User: The target is the twitching motility protein PilT from the PVC group: MTAKRFFDTNVVIYAYDDSEPTKQAVARSLLLNAAATATGVISTQVLGEFFHATVVRRSLLTVANARTALRALSRLHVATIPPSLVERAVDLHERFQLRYWDALIIATAKHEGCDEVLSEDLNHGQNYDGVRVTNPFVIVSDASHTP
The starting nanobody is: QVQLQESGGGLVQAGGSLRLSCAASGGTFSYYSMAWFRQAPGKAREFAAGITDDGDGTDYEDSVKGRFTISRDNAKNTMYLQMNSLKPEDTAVYYCAADLFAVLNSFQKPSLWAYWGKGTQVTVSS

The predicted pose of the binder on its target:
């Protein structure tokens, strides 16, 4: 079956960031493919951070536009976060010296059976407890990128 | 994969009306924001009108505002463009577009729309 990929909040924000058109195009293409193949995963952490970042911190979206975006993103597979996942995130924070919120992203991705987390903020190529981090914005060759 | 098919284009005299339809298949239509773009000969494709997935938000290019009305019928998987008071300047190929992630403030950017129809010709004679 097709491997599942978890989208960290920063990648999702780029899909709505007109100030970064190249990264926006990459993020939109990744989300489109993830929706078309049913392989994209996010979480309630990602949805909440997305709203806060796009509306409250950066004013990229009005509340009305953010509601439309949240509706669209919620059609991906959205993981909820029970207390047991918080405990796993604490373990990853200690074991791998990750910031807690990053550890929760990794813990959630692993819980959902994702092989990969797409993120600009985590170290590209790192493996955390079987979950590989990929920065999809790293130029590998001639701007060619295939999900 | 969503497939889009436009219909309703044709030749009409200035001051007349046309109604374009865009039928969608191969996906869940109610998940998509939808738009009409148009392209006159020798010009770039430009935004004409857009509508959110739930129909609550619409946007129009200034030159068509008040004359064109976008609507959708999610039960019929169809979007419409009612074009009234047509002018020769409205002559173009009209394209239907759809995208899961489009929001109102980005509707005007053709590069952000994932799926496109093949277009329907509208010709307005003077």
């Amino acid at each position: 079956m097709t491997a599942k990929r978890f989208f960290d909040t920063n990648v999702v924000i780029y899909a709505y960031d007109d100030s970064e058109p190249t990264k926006q195009a990459v993020a939109r293409s990744l989300l489109l493919n993830a929706a078309a193949t049913a392989t994209g995963v996010i979480s309630t952490q990602v949805l909440g951070e997305f709203f806060h970042a796009t509306v409250v911190r950066r004013s990229l979206l009005t509340v009305a536009n953010a509601r439309t975006a949240l509706r669209a993103l919620s059609r991906l597979h959205v993981a909820t976060i029970p207390p047991s996942l918080v405990e796993r995130a604490v373990d990853l924070h200690e074991r791998f010296q990750l910031r807690y919120w990053d550890a929760l992203i990794i813990a959630t991705a692993k819980h959902e059976g994702c092989d990969e987390v797409l993120s600009e903020d985590l170290n590209h190529g790192q493996n955390y407890d079987g979950v590989r981090v990929t920065n999809p914005f790293v130029i590998v060759s001639d701007a060619s990128h295939t999900p | 994969q969503v497939q889009l098919q436009e219909s309703g284009g044709g030749l009409v005299q200035a001051g007349g009306s046309l109604r374009l339809s865009c039928a969608a298949s191969g996906g869940t239509f109610s998940y998509y924001s939808m738009a009409w773009f148009r392209q006159a000969p020798g010009k770039a494709r430009e935004f004409a009108a857009g509508i959110t997935d739930d129909g609550d938000g619409t946007d129009y290019e200034d030159s068509v505002k008040g004359r064109f009305t976008i609507s959708r019928d999610n039960a019929k998987n169809t979007m419409y463009l009612q074009m009234n008071s047509l002018k020769p300047e409205d002559t173009a190929v009209y394209y239907c577009a759809a995208d899961l992630f489009a929001v109102l403030n980005s509707f005007q950017k053709p590069s952000l729309w994932a799926y496109w129809g093949k277009g329907t010709q509208v010709t307005v004679s003077s």
How does it sit?

Expert: Every structure and binding outcome here is computed, not measured. Numbering runs sequentially along each chain.

The binder's CDR3 loop dominates. Phe101 nestles among target Arg28, Leu31, Ala72 and Leu73, while Val103 touches target Tyr16, Asn65, Thr68 and Ala69. Binder Asp99 forms a salt bridge with target Arg28. In CDR2, Asp53 pairs with target Arg71 and Arg75, and Asp54 with Arg71.

User: Is Asp53Ala + Asp54Asn + Ser106Tyr + Ala114Gly likely to strengthen binding?

Expert: No, it probably weakens it greatly. Tyr106 gains contact with target Tyr16 and Asp18, but the salt bridges to target Arg71 and Arg75 vanish, and Gly114 only grazes target Leu32. Losing charge pairing plausibly contributes. The starting design remains the current lead.

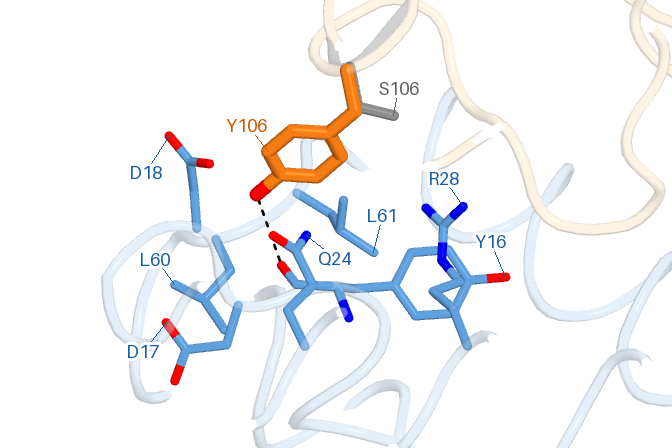
Ser106Tyr near target Tyr16 and Asp18, with the old side chain gray, the new one orange and target residues blue. Each close-up shows one of several predicted models, with close polar atoms joined by dashes; a bond that most other predictions lack is treated as absent in the text.

User: How would binding shift with Asn105Arg + Tyr115Thr?

Expert: It would probably strengthen, making this candidate the current lead. Arg105 keeps the hydrogen bond to target Leu60's backbone, lies against target Leu61 and Asn65, and adds a backbone bond to Asn65. This may outweigh losing Tyr115's contact with target Leu32, though neither substitution is isolated.

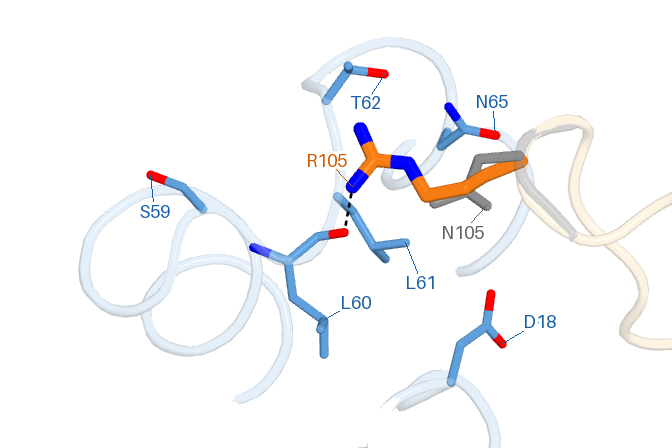
Asn105Arg beside target Leu60, Leu61 and Asn65.

User: Would Asp53Asn + Asp54Pro + Leu100Phe + Ala114Asn compromise the hold?

Expert: Yes, likely severely. Phe100 reaches target Ala72 and Leu73, but the salt bridges to target Arg71, Arg75 and Arg28 disappear, and Asn114 scarcely meets target Leu32. Extra hydrophobic contact apparently cannot compensate.

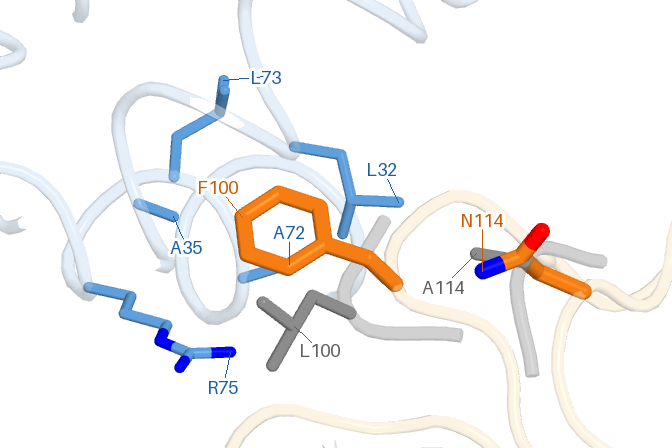
Leu100Phe + Ala114Asn with target Leu32, Ala72 and Leu73.

User: What happens to binding with Ser106Tyr alone?

Expert: It likely stays put. Serine's hydrogen bond to target Asp18 gives way to one with target Tyr16's backbone, plus packing against both. The trade seems even, and the current lead keeps serine.

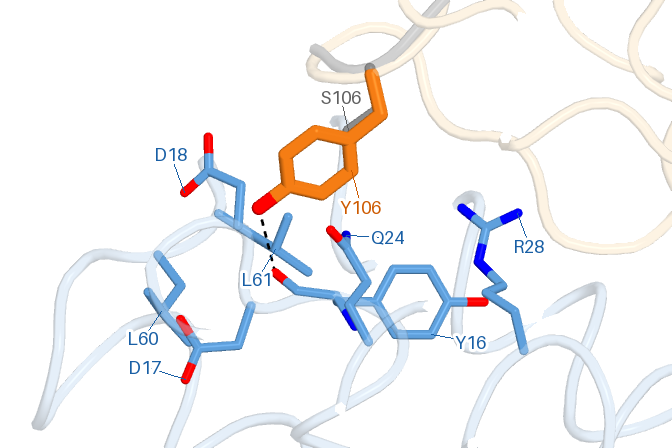
Ser106Tyr beside target Tyr16 and Asp18.

User: Does Asp54Ser + Leu104Phe reduce the binder's hold?

Expert: Yes, the predicted hold drops sharply. Ser54 hydrogen-bonds to target Arg71, while binder Asp56 takes over the salt bridge. Phe104 keeps the backbone bond to target Asn65 and adds packing there. These contacts do not explain so large a loss.

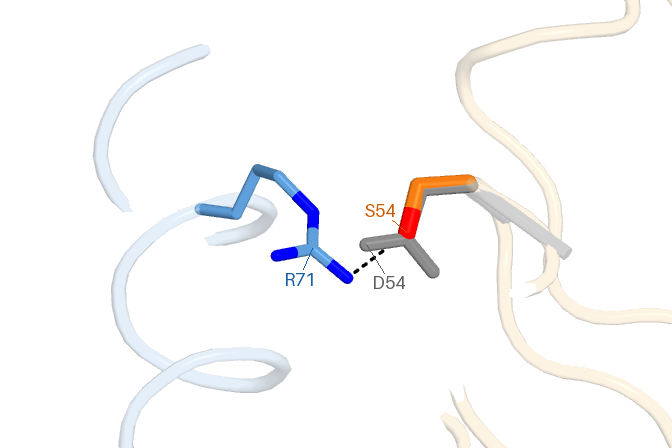
Asp54Ser beside target Arg71.

User: Is Ser30His likely to strengthen binding?

Expert: No, it is probably neutral. Either side chain at this CDR1 position only brushes target Arg75, so the current lead stands.

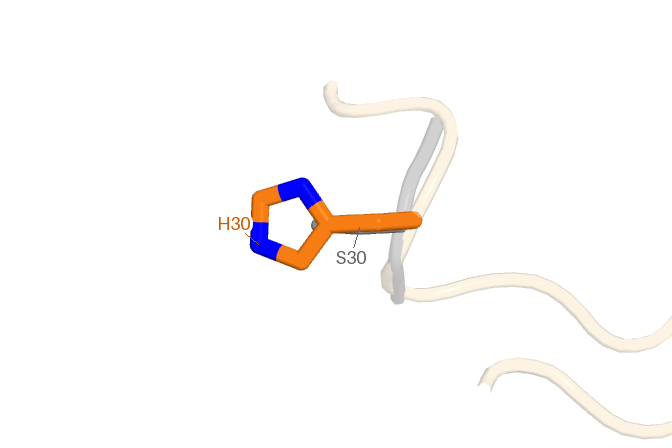
Ser30His, with no target residue near enough to draw.

User: How would binding shift with Tyr31Arg + Leu112Asn?

Expert: It would likely weaken greatly. Arg31 preserves tyrosine's contacts with target Arg75 but brings two positive charges together. Asn112 keeps the backbone bond to target Arg28 yet loses leucine's packing against target Gln24 and Arg28. Either could hurt.

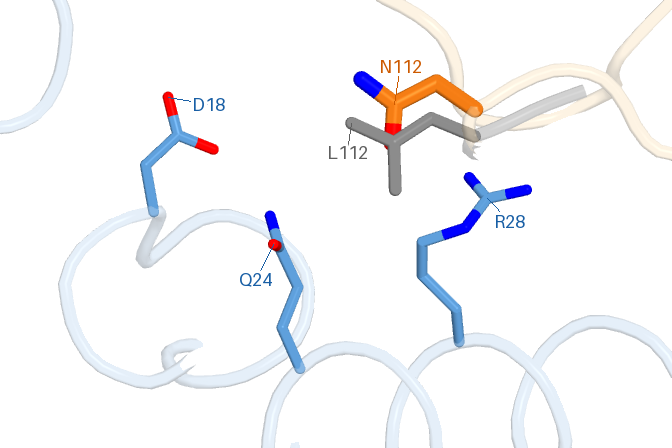
Leu112Asn near target Gln24 and Arg28.

User: Would Ser30Asp + Leu112Lys compromise the hold?

Expert: Yes, probably by a lot. Asp30 stays marginal to target Arg75. Lys112 gains a salt bridge to target Asp18 and swaps packing on target Gln24 for a hydrogen bond. These polar links may not repay the cost of shielding a charge from water, although Asp30 could also contribute.

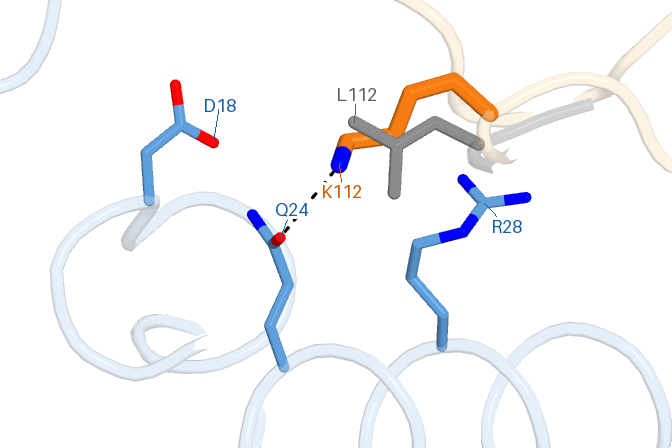
Leu112Lys with target Asp18, Gln24 and Arg28.

User: What happens to binding with Leu104Pro?

Expert: It likely goes up, and this candidate becomes the current lead. Proline trades the backbone hydrogen bond to target Asn65 for packing against it. Binder Thr52 now meets target Thr68, and Phe101 regains target Arg28. Proline's ring restricts the backbone, perhaps steadying CDR3 in a suitable shape.

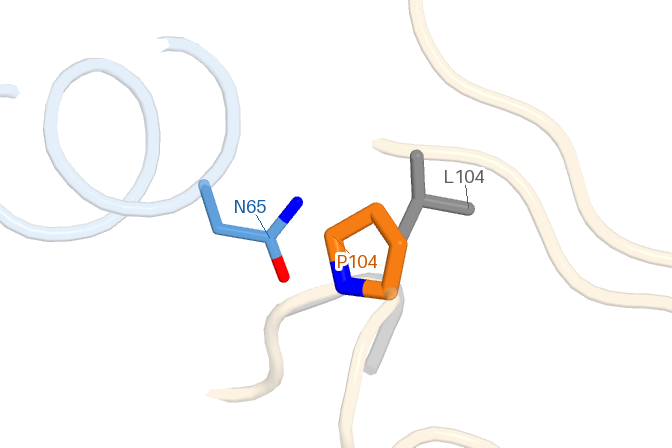
Leu104Pro beside target Asn65.

User: Does Ser33Gln + Gly57Ile + Leu100Pro + Ala102Val reduce the hold?

Expert: No, the predicted hold becomes firmer, and all four join the current lead. Gln33 and Ile57 reach target Thr68 and Ala64 respectively, where their smaller predecessors make no lasting contact. Pro100 still rests on target Leu32, Val102 stays peripheral, and binder Lys109 loses its salt bridge to target Asp18. A broader footprint may explain the gain, but no single substitution can be credited.

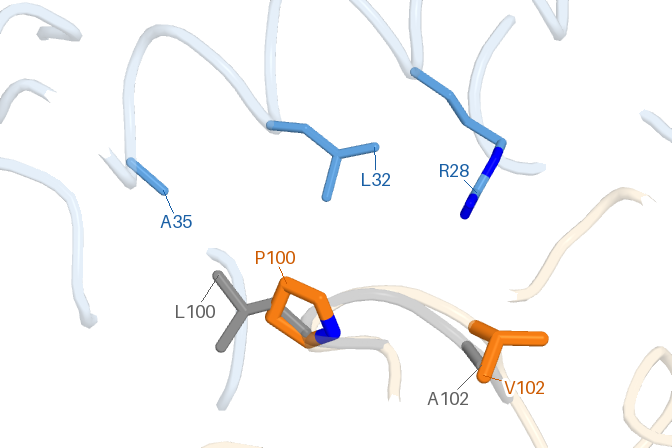
Leu100Pro + Ala102Val near target Arg28, Leu32 and Ala35.

User: Is Val102Asp + Pro104Asn + Arg105Leu + Ala114Val likely to strengthen binding?

Expert: No, it probably weakens it drastically. It replaces Pro104 and Arg105, which together cover target Leu60, Leu61, Asn65 and Thr68. The candidate cannot be placed reliably on the target, so its new contacts are unknown.

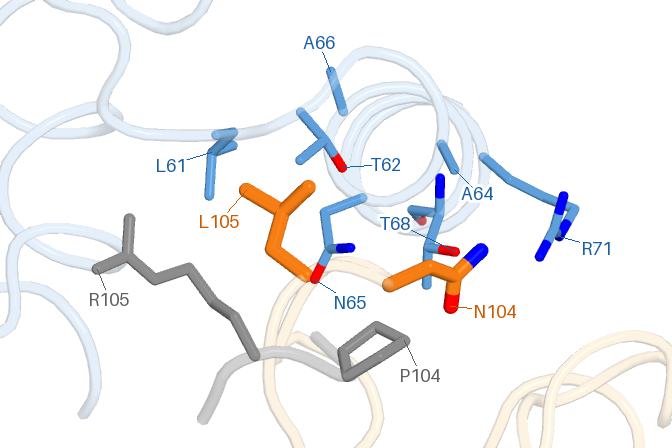
Arg105Leu + Pro104Asn laid onto the earlier design's pose, near target Leu61, Asn65 and Thr68.

User: How would binding shift with Leu112Ser?

Expert: It would likely weaken. Serine retains the backbone bond to target Arg28 but loses the packing against target Gln24 and Arg28. Binder Arg105 also loses packing and Ser106 a hydrogen bond, though Lys109 regains its salt bridge. Leucine's nonpolar bulk seems to matter, consistent with the asparagine and lysine candidates.

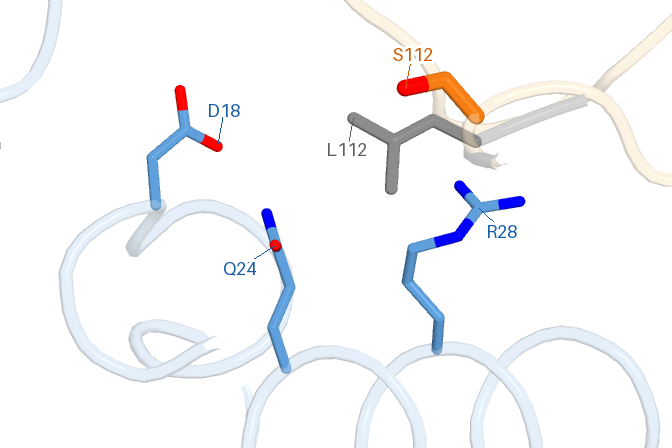
Leu112Ser near target Gln24 and Arg28.

User: Would Asp99Glu compromise the hold?

Expert: Yes, likely severely. The salt bridge to target Arg28 survives, but binder Gln33 and Arg105 lose packing on target Thr68 and Asn65 respectively, and Phe101 loses its backbone bond to target Tyr16. One extra methylene may shift the loop.

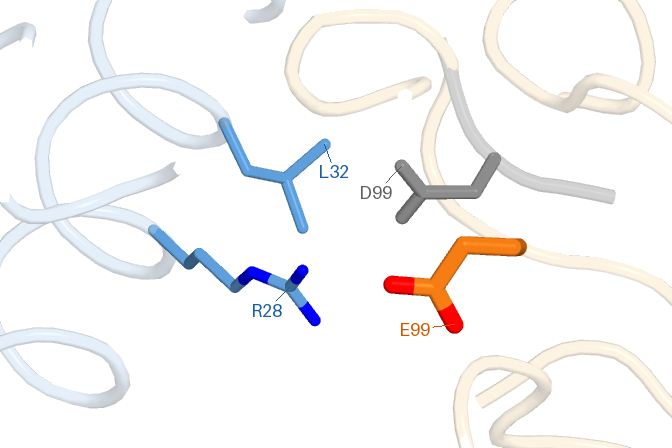
Asp99Glu beside target Arg28 and Leu32.

User: What happens to binding with Asp99Tyr + Phe101Ile + Lys109Asn + Ala114Glu?

Expert: It likely falls steeply. The substitutions remove the acid facing target Arg28, the central aromatic ring and the lysine touching target Asp18, and put a charge where alanine meets target Leu32. With no dependable structure for this candidate, the cause stays uncertain.

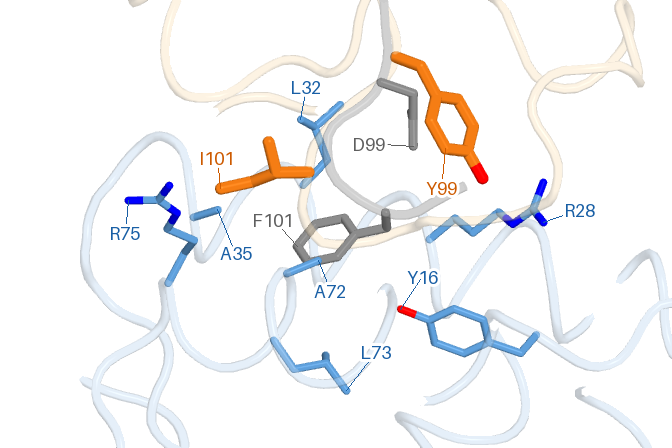
Phe101Ile + Asp99Tyr with target Arg28, Leu32, Ala72 and Leu73.

User: Does Phe101Met reduce the hold?

Expert: Yes, the predicted hold is much reduced. Methionine touches target Tyr16, Leu31 and Leu32 but gives up target Ala35, Ala72 and Leu73. A slim, flexible chain apparently cannot span this hydrophobic patch as the ring does.

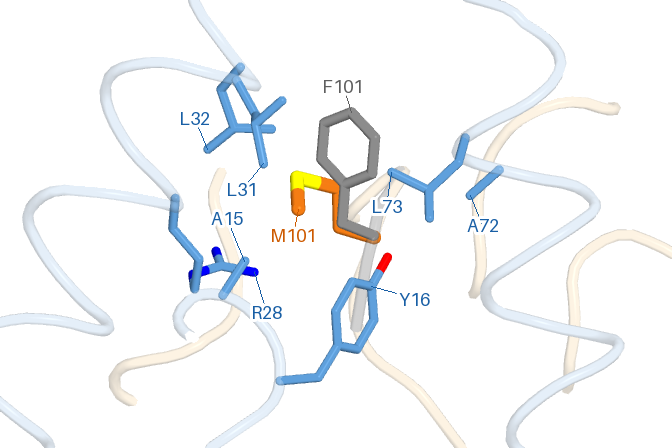
Phe101Met among target Tyr16, Leu31, Leu32, Ala72 and Leu73.

User: Is Asp54Arg + Arg105Lys likely to strengthen binding?

Expert: No, it is probably neutral, so the current lead stands. Arg54 puts like charge beside target Arg71, but binder Asp56 supplies a replacement salt bridge. Lys105 loses the bond to target Leu60 and packing on target Asn65 while pairing with target Asp18. Gains and losses may cancel.

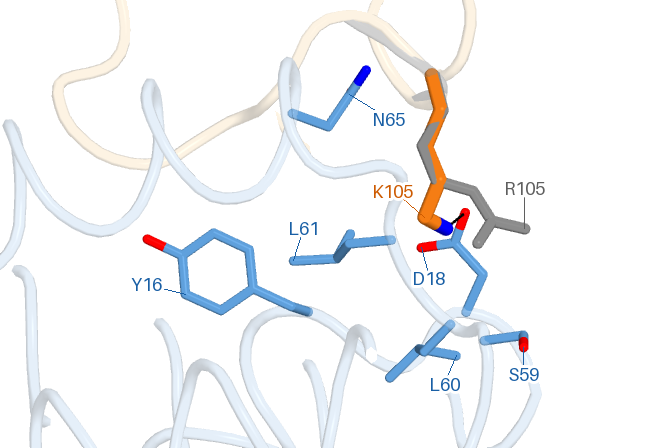
Arg105Lys near target Asp18, Leu60, Leu61 and Asn65.

User: Which design comes out best?

Expert: The current lead, predicted to bind far better than the start, carries Ser33Gln + Gly57Ile + Leu100Pro + Ala102Val + Leu104Pro + Asn105Arg + Tyr115Thr. Its interface is modelled with confidence, and its sequence is: QVQLQESGGGLVQAGGSLRLSCAASGGTFSYYQMAWFRQAPGKAREFAAGITDDGDITDYEDSVKGRFTISRDNAKNTMYLQMNSLKPEDTAVYYCAADPFVVPRSFQKPSLWATWGKGTQVTVSS

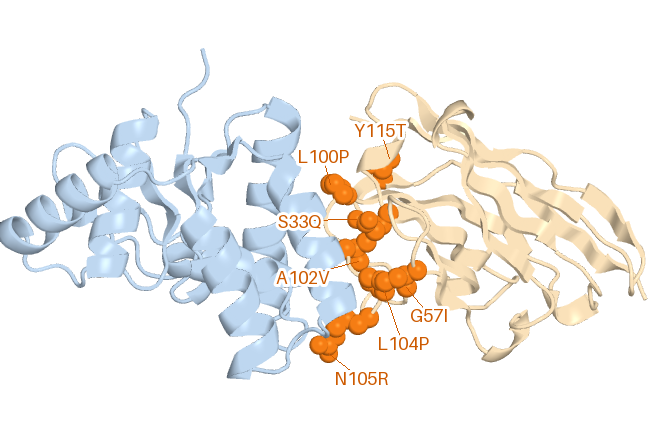
The final complex, with the target pale blue, the binder pale orange and side chains that differ from the start as orange spheres.

User: What does this target want from a binder?

Expert: The predictions favor a closely fitted CDR3: aromatic Phe101 across the target's hydrophobic helix surfaces, short acidic Asp99 at target Arg28, nonpolar Leu112 against target Gln24 and Arg28, and rigid Pro104 at target Asn65. Single substitutions support each.

With less certainty, they favor acidic Asp53 at target Arg71 and Arg75, a long basic side chain at binder position 105, and enough reach at 33 and 57 to touch target Thr68 and Ala64. Binder Val103 packs broadly but is never varied, while the acid at 54 looks replaceable in at least one combination.

They disfavor neutralizing binder Asp53 and Asp54 together, making 112 polar, lengthening the acid at 99 or removing the ring at 101. Matching charge or hydrophobicity seems insufficient unless the shape also fits.